A lone tryptophan sits in a loop of our target, a bacterial flavodoxin-like domain-containing protein. What should a 79-residue minibinder offer the surface around it? Every structure and binding effect here is predicted by computer, and none is measured in a laboratory.

The target: MKILVVYYSYSGITRRLAEDIALITGGDLREIKPQKPYSFSYNTAVKEAREEIERGYCPPLIQGTESVEDADIIFIGSPNWLKTFAPPVLSFLKAVDLDGKTIIPFCTHGGGGFGRMIEDYKNECKNSIIKEGIALKGDYSFDELKNRLNSNM

The starting binder: VDDLEELPEPGGTREDAQLMFYMEARYQIHEARENGEEPSPRHVRIARKLREILEKSFSPGQIRYFEKRFEEKYGVKLN

Predicted structure:
Amino acid sequence: MKILVVYYSYSGITRRLAEDIALITGGDLREIKPQKPYSFSYNTAVKEAREEIERGYCPPLIQGTESVEDADIIFIGSPNWLKTFAPPVLSFLKAVDLDGKTIIPFCTHGGGGFGRMIEDYKNECKNSIIKEGIALKGDYSFDELKNRLNSNM
Amino acid sequence: VDDLEELPEPGGTREDAQLMFYMEARYQIHEARENGEEPSPRHVRIARKLREILEKSFSPGQIRYFEKRFEEKYGVKLN
């Protein structure tokens, strides 16, 4: 059973969750990196992200699209942006072959949980098994995470 | 009234916004000092207030971790 933990992170909050998941599960960690990072001006980054999400844009990636053939379970992480996953995750989903894979979504959110993220994964990954996933606030505890992982695995 | 209490929640985490506003203010303070100028009082106030808020959720070591990742990602200095 090979576990891959793939994620996109803007500020590092989602990265911290991905690192904790990899530590607990023994999975391999993989960062999705867009060629152009979003602005470190938060208000500018919100405008950039909104425009991209509304038009379904797939930003070019410089990292993260390596083959997933060897993985049986793939955790896919994103911040919750406008009720769904961030555009670099969409780029990843379109670049790799996820047929037959078990996908466990995870996200960090401000209080809205997954929003429509699970529906969006199902729409993009029609031949994958999409688990209920793990939606946590940015200041989650390690014990909270362990409980959520036990429920998904 | 503290501007920080009206921060938008664009669907990401509150902590994402807090971290990035904190980092941006810290960057502006550093840049002013590197140019031999006084930092804007607004940036100083924002950085101090957000540091206090972040410490409610994160240890100083965790904040240094986020700072280092920010510096690496954007090619900037905060100190």

Each variant makes two substitutions in the working design, the best binder so far.

How should we classify aspartate in place of Thr13 with tyrosine in place of Glu15: affinity-enhancing, affinity-reducing or neutral?

Result: Affinity-enhancing, by prediction, and both are carried forward. Glu15 holds a negative charge near the target's Asp139. Tyrosine hydrogen-bonds to that aspartate and adds contacts with target Gly110 and Lys137, plausibly turning repulsion into attraction. Asp13 keeps target His109 but loses packing against Thr108; its own share is unknown.

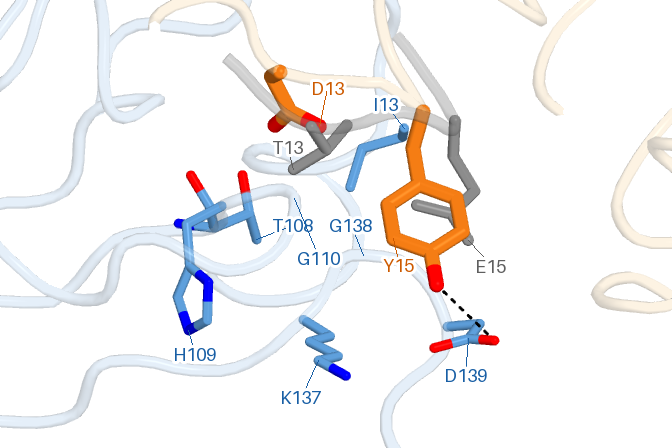
Positions 13 and 15 change to aspartate and tyrosine near target His109 and Asp139, with old side chains gray, new ones orange and target residues blue. The close-ups each come from a single predicted structure, whose polar contacts are dashed; the discussion ignores those that don't recur across predictions.

Does arginine in place of both Tyr65 and Tyr74 compromise binding?

Result: Yes, predicted binding suffers severely, and no reliable pose emerges. In the working design, Tyr65 hydrogen-bonds to target Glu19 and Tyr74 to the backbone of target Tyr38. Arginine may replace their ring packing poorly, and at 65 it would bring positive charge near target Arg15.

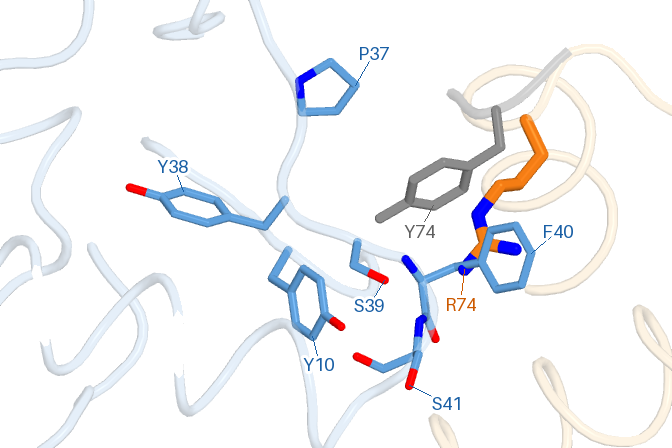
Arginine in place of Tyr74, overlaid on the earlier pose near target Tyr38 and Phe40.

Is binding enhanced by aspartate in place of Gln62 with alanine in place of Lys73?

Result: No, it is predicted to fall sharply, leaving the binder's placement uncertain. Gln62 only grazes target Arg16, whereas Lys73 hydrogen-bonds to the target backbone at Ser9 and Tyr10. Alanine cannot make those bonds, though either substitution could be responsible.

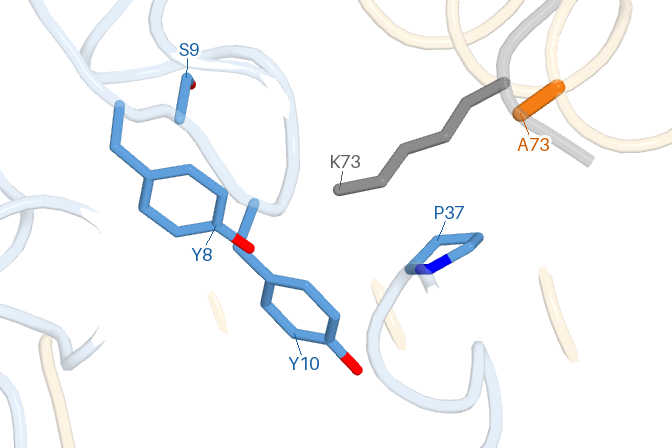
Alanine in place of Lys73, overlaid on the earlier pose near target Ser9 and Tyr10.

Does alanine in place of Glu24 with tyrosine in place of Phe58 raise, lower or preserve affinity?

Result: It greatly lowers predicted affinity, with no dependable pose. Glu24 lies against target Phe40 and Ser41, and Phe58 against target Gly138 and Asp139. Either shortening the first or adding a hydroxyl to the second might disturb the fit.

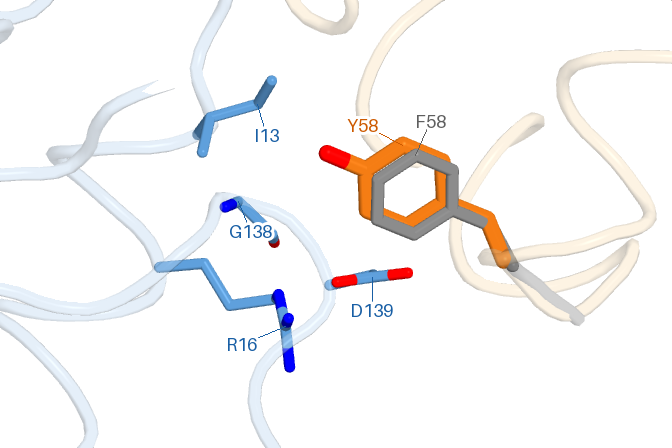
Tyrosine in place of Phe58, overlaid on the earlier pose near target Gly138 and Asp139.

Is binding compromised by tyrosine in place of Phe58 with aspartate in place of Arg69?

Result: No, modelled binding strengthens, and both join the working design. Arg69 forms a salt bridge with target Glu31 but sits beside the positive Arg15. Aspartate pairs with that arginine and hydrogen-bonds to the backbone of target Gly12, a likely source of the gain. Tyr58 touches target Asp139, and its acceptance here casts suspicion on Ala24 in the previous variant.

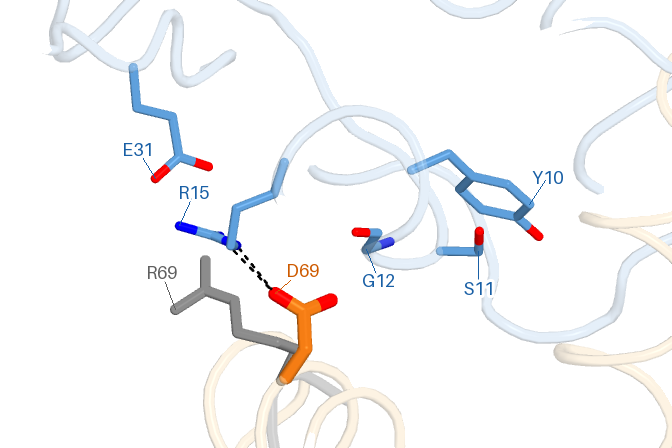
Aspartate in place of Arg69, near target Gly12 and Arg15.

Does lysine in place of Gly11 with phenylalanine in place of Met20 enhance binding?

Result: No, expected binding is much diminished, and the binder cannot be placed reliably. Met20 nestles among target Tyr10, Ser11, Phe40 and Tyr42, where a rigid ring may not fit. Gly11 makes little contact, but its loop may need glycine's flexibility.

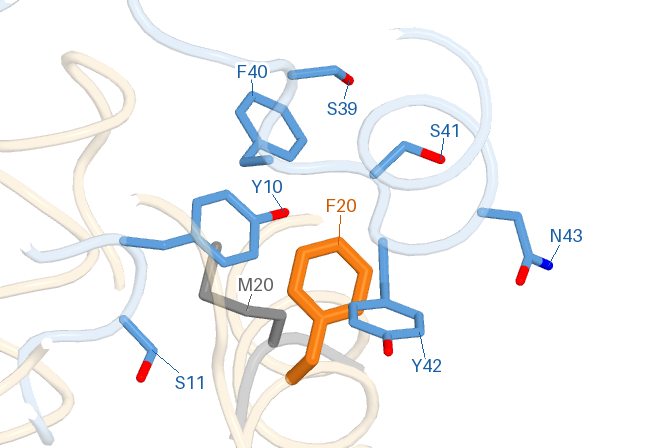
Phenylalanine in place of Met20, overlaid on the earlier pose near target Tyr10, Phe40 and Tyr42.

Is glutamine in place of Asp16 with leucine in place of Ala17 enhancing, reducing or neutral?

Result: Neutral in the prediction, so neither is kept. Position 16 trades a hydrogen bond to target Ser11 for one to Trp81, the target's lone tryptophan, perhaps an even exchange. Leu17 meets target Tyr42, as alanine does.

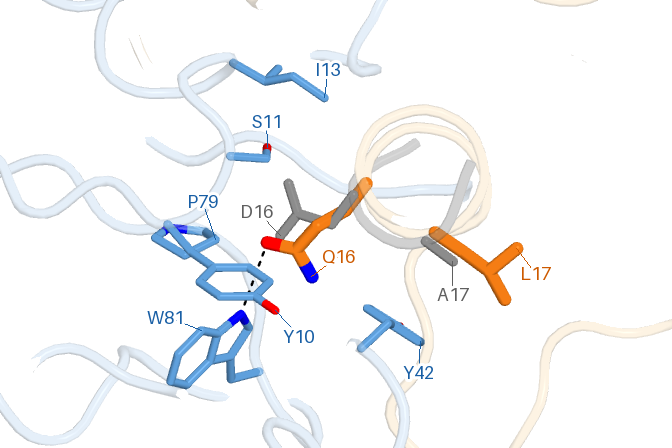
Glutamine and leucine in place of Asp16 and Ala17, near target Ser11, Tyr42 and Trp81.

Would isoleucine in place of Ala17 with serine in place of Phe66 compromise binding?

Result: Yes, computed binding is far weaker. Ile17 still meets target Tyr42, but Ser66 exchanges ring packing against target Gly12 and Ile13 for a hydrogen bond to the Ser11 backbone. The binder shifts, and Tyr15 loses its bond to target Asp139. One polar contact seems poor compensation for a hydrophobic ring.

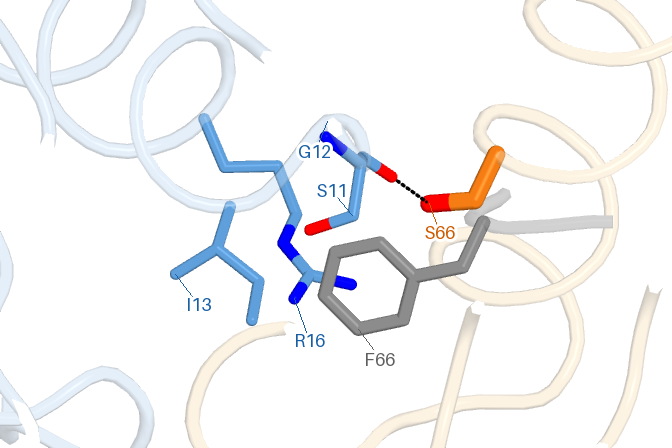
Serine in place of Phe66, near target Ser11, Gly12 and Ile13.

Is binding improved by phenylalanine in place of Tyr15 with aspartate in place of Phe66?

Result: No, a large loss is predicted. Asp66 forms salt bridges with target Arg15 and Arg16, but the binder moves, Phe15 finds no stable contact, and Leu19 leaves target Ile13. New charge pairs apparently cannot repay the lost packing.

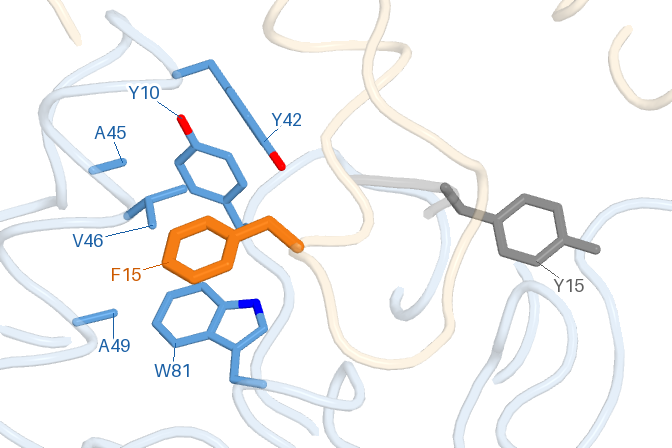
Phenylalanine in place of Tyr15, near target Tyr42 and Trp81, with the old binder overlaid on the new pose.

How would you class methionine in place of Phe21 with leucine in place of Tyr74?

Result: Affinity-reducing, as modelled. Met21 keeps target Tyr42 but loses Asn43. Leu74 retains only target Phe40, giving up Pro37, Ser39 and the hydrogen bond to Tyr38. Both aromatic rings seem to cover surface that their replacements miss.

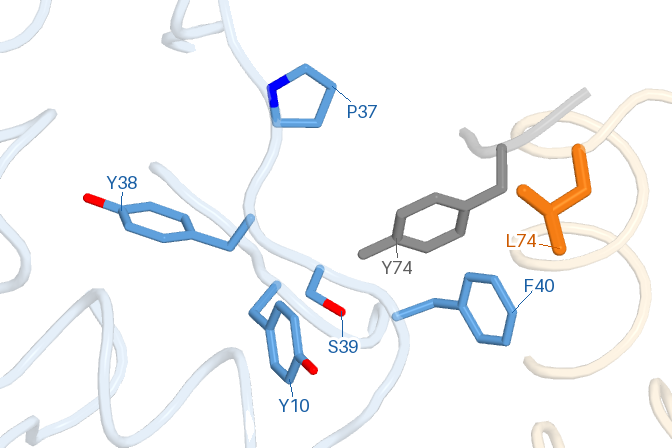
Leucine in place of Tyr74, near target Tyr38, Ser39 and Phe40.

Does binding suffer with lysine in place of Asp16 and isoleucine in place of Glu24?

Result: Yes, heavily in the prediction, which offers no trustworthy pose. Lysine reverses the charge of a hydrogen-bond partner of target Ser11, while isoleucine puts a branched, nonpolar group where Glu24 meets target Phe40 and Ser41. Either could do the damage.

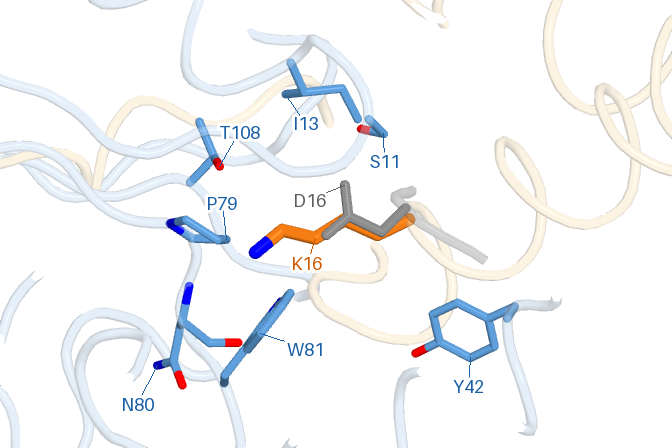
Lysine in place of Asp16, overlaid on the earlier pose near target Ser11 and Trp81.

Is binding enhanced by serine in place of Asp16 with alanine in place of Ser57?

Result: No, predicted binding is diminished. Ser16 keeps the hydrogen bond to target Ser11 but no longer reaches Tyr10, and Ala57 loses the bond to target Asp139. Both smaller side chains may fall short of their partners.

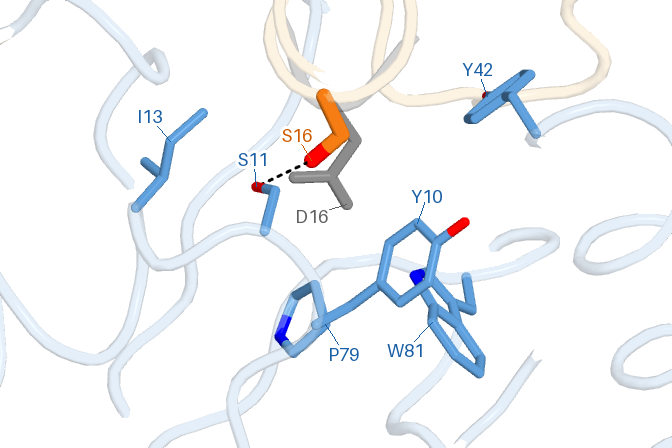
Serine in place of Asp16, near target Tyr10 and Ser11.

Which way does affinity move, if at all, with glutamate in place of Gly11 and serine in place of Glu24?

Result: Steeply down, by computation. Glu11 merely brushes target Val46, Ser24 hardly reaches target Phe40, and the binder shifts, separating Tyr58 from target Asp139. Both positions again appear in a large loss, though neither is tested alone.

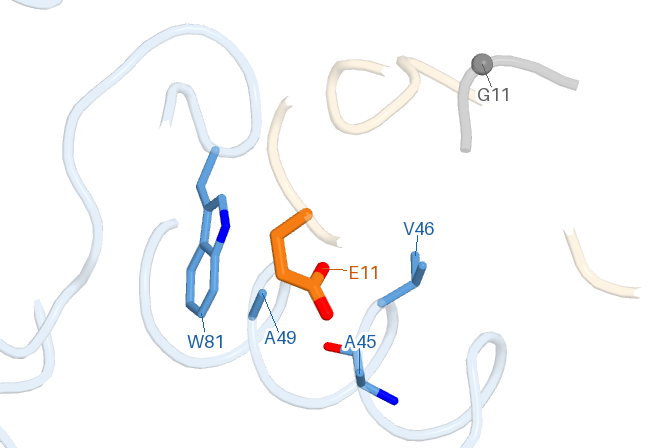
Glutamate in place of Gly11, near target Val46 and Trp81, with the old binder overlaid on the new pose.

Does glutamate in place of Asp13 with tyrosine in place of Ala17 compromise binding?

Result: Yes, modelled binding is far poorer. Asp13 lightly touches several target residues, including His109, while Glu13 holds no lasting contact. Tyr17 still meets target Tyr42, and Tyr15 loses target Lys137. These modest changes do not explain so large a drop.

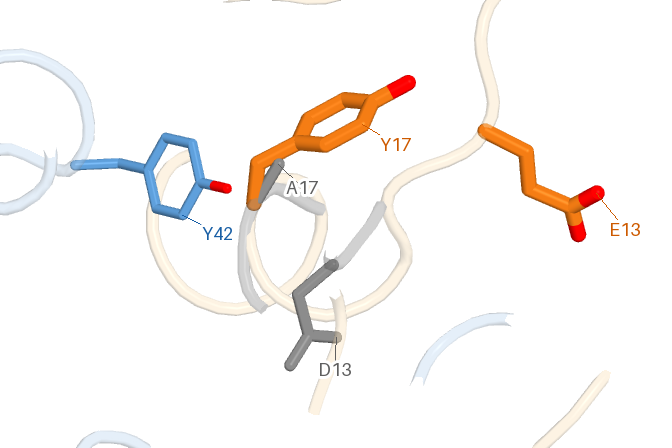
Glutamate and tyrosine in place of Asp13 and Ala17, near target Tyr42, with the old binder overlaid on the new pose.

Does leucine in place of the binder's Gly12 with glutamate in place of Asp16 enhance binding?

Result: Yes, predicted binding is enhanced, and both are kept. Position 12 trades a backbone hydrogen bond with target Gly110 for one with Tyr42, and the leucine settles against the target's hydrophobic Val46, Trp81 and Leu82. Glu16, one carbon longer than aspartate, hydrogen-bonds to both target Ser11 and Trp81. Each substitution plausibly contributes.

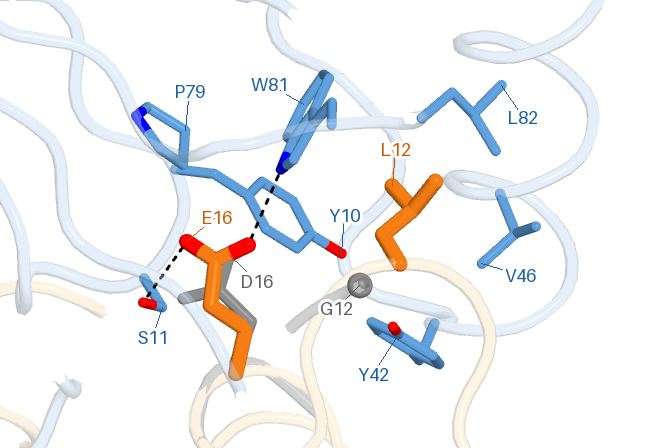
Leucine and glutamate in place of Gly12 and Asp16, near target Ser11, Val46 and Trp81.

Is isoleucine in place of Leu12 with histidine in place of Arg14 enhancing, reducing or neutral?

Result: Neutral, as computed, and the working design stands. Ile12 keeps target Val46 and Trp81 but loses Leu82 and the backbone bond to Tyr42. His14 eases a like-charge pairing with target Lys137 and touches Gly110, so gains and losses may cancel.

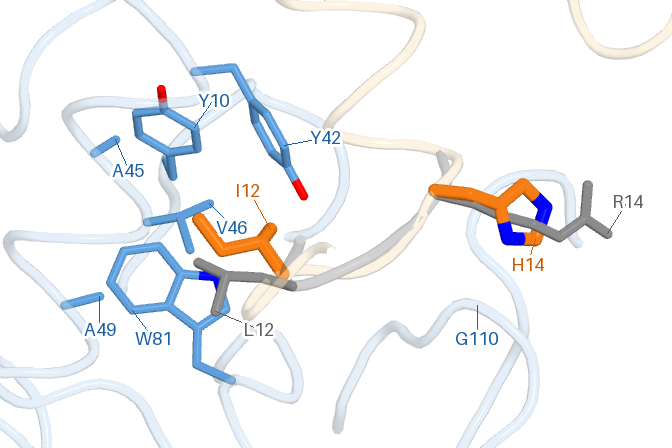
Isoleucine and histidine in place of Leu12 and Arg14, near target Val46, Trp81 and Gly110.

Is binding compromised by glycine in place of Leu12 with glutamate in place of Tyr15?

Result: Yes, it is expected to weaken. Restoring these starting residues uncovers the hydrophobic patch at target Trp81 and returns a negative charge beside target Asp139. This supports our earlier readings without separating the two effects.

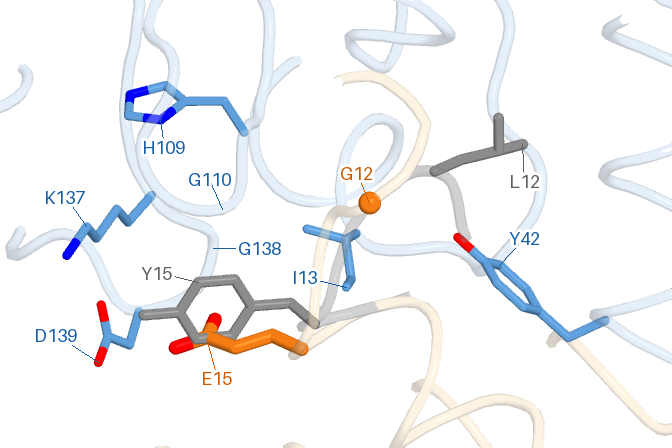
Glycine and glutamate in place of Leu12 and Tyr15, near target Tyr42 and Asp139.

Is binding enhanced by tryptophan in place of Tyr15 with isoleucine in place of Phe70?

Result: No, computed binding declines. Trp15 covers the same target residues as tyrosine but lacks the hydrogen bond to Asp139. Ile70 keeps target Phe40 and adds Ser11. The binder's Leu12, Ser57 and Tyr65 also lose hydrogen bonds, which may outweigh new contacts from its Met23 and Glu24.

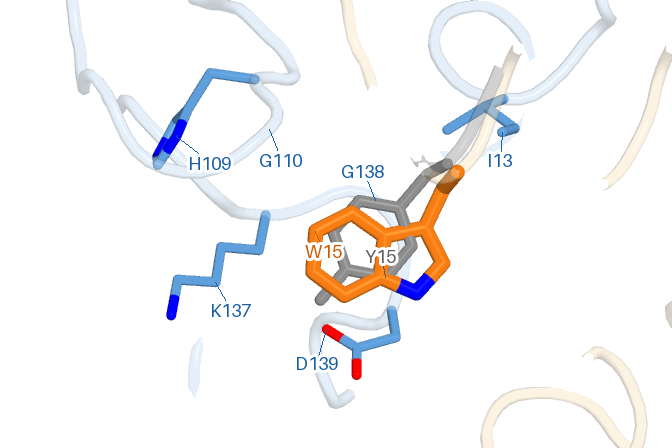
Tryptophan in place of Tyr15, near target Lys137, Gly138 and Asp139.

How should we classify arginine in place of Tyr27 with glycine in place of Asp69?

Result: Neutral by prediction, so neither is adopted. Arg27 rests against target Phe40, as tyrosine does. Gly69 gives up the salt bridge to target Arg15 and the bond to target Gly12. Perhaps removing Arg69 matters more than supplying aspartate, unless Arg27 masks a loss.

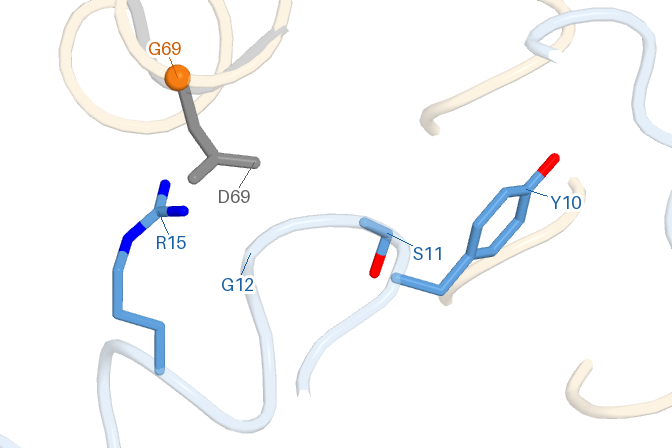
Glycine in place of Asp69, near target Gly12 and Arg15.

The best design overall carries the new residues Leu12, Asp13, Tyr15, Glu16, Tyr58 and Asp69. It is predicted to bind far better than the starting binder, with a confidently modelled interface.

Its sequence: VDDLEELPEPGLDRYEAQLMFYMEARYQIHEARENGEEPSPRHVRIARKLREILEKSYSPGQIRYFEKDFEEKYGVKLN

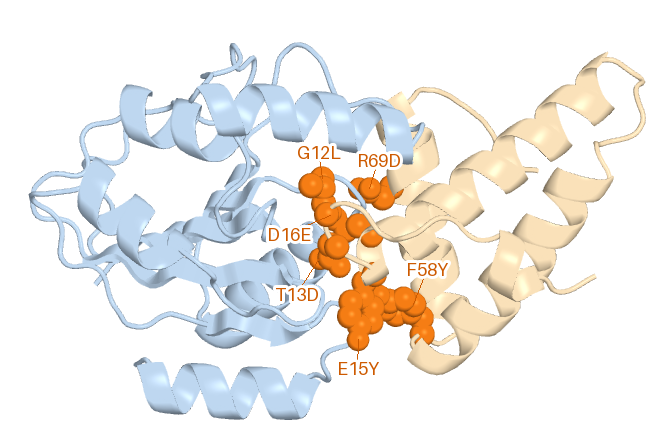
The final complex, with the target pale blue, the binder pale orange and the substituted side chains as orange spheres.

So what does this target want? The predictions favor a branched hydrophobic residue at binder position 12 against target Val46 and Trp81, tyrosine at 15 to bond with target Asp139, and glutamate at 16 to span target Ser11 and Trp81. They favor keeping Met20 and Phe21 against the target's aromatic residues, Phe66 over target Ile13, and the hydrogen bonds of binder Ser57, Tyr65, Lys73 and Tyr74. Aspartate suits position 69, although glycine appears tolerable.

They disfavor like charges at 15 and 69, facing target Asp139 and Arg15, and small polar replacements for Phe66. Every variant that alters the binder's Gly11 or Glu24 also fares much worse. Because the substitutions come in pairs, each of these preferences remains an inference.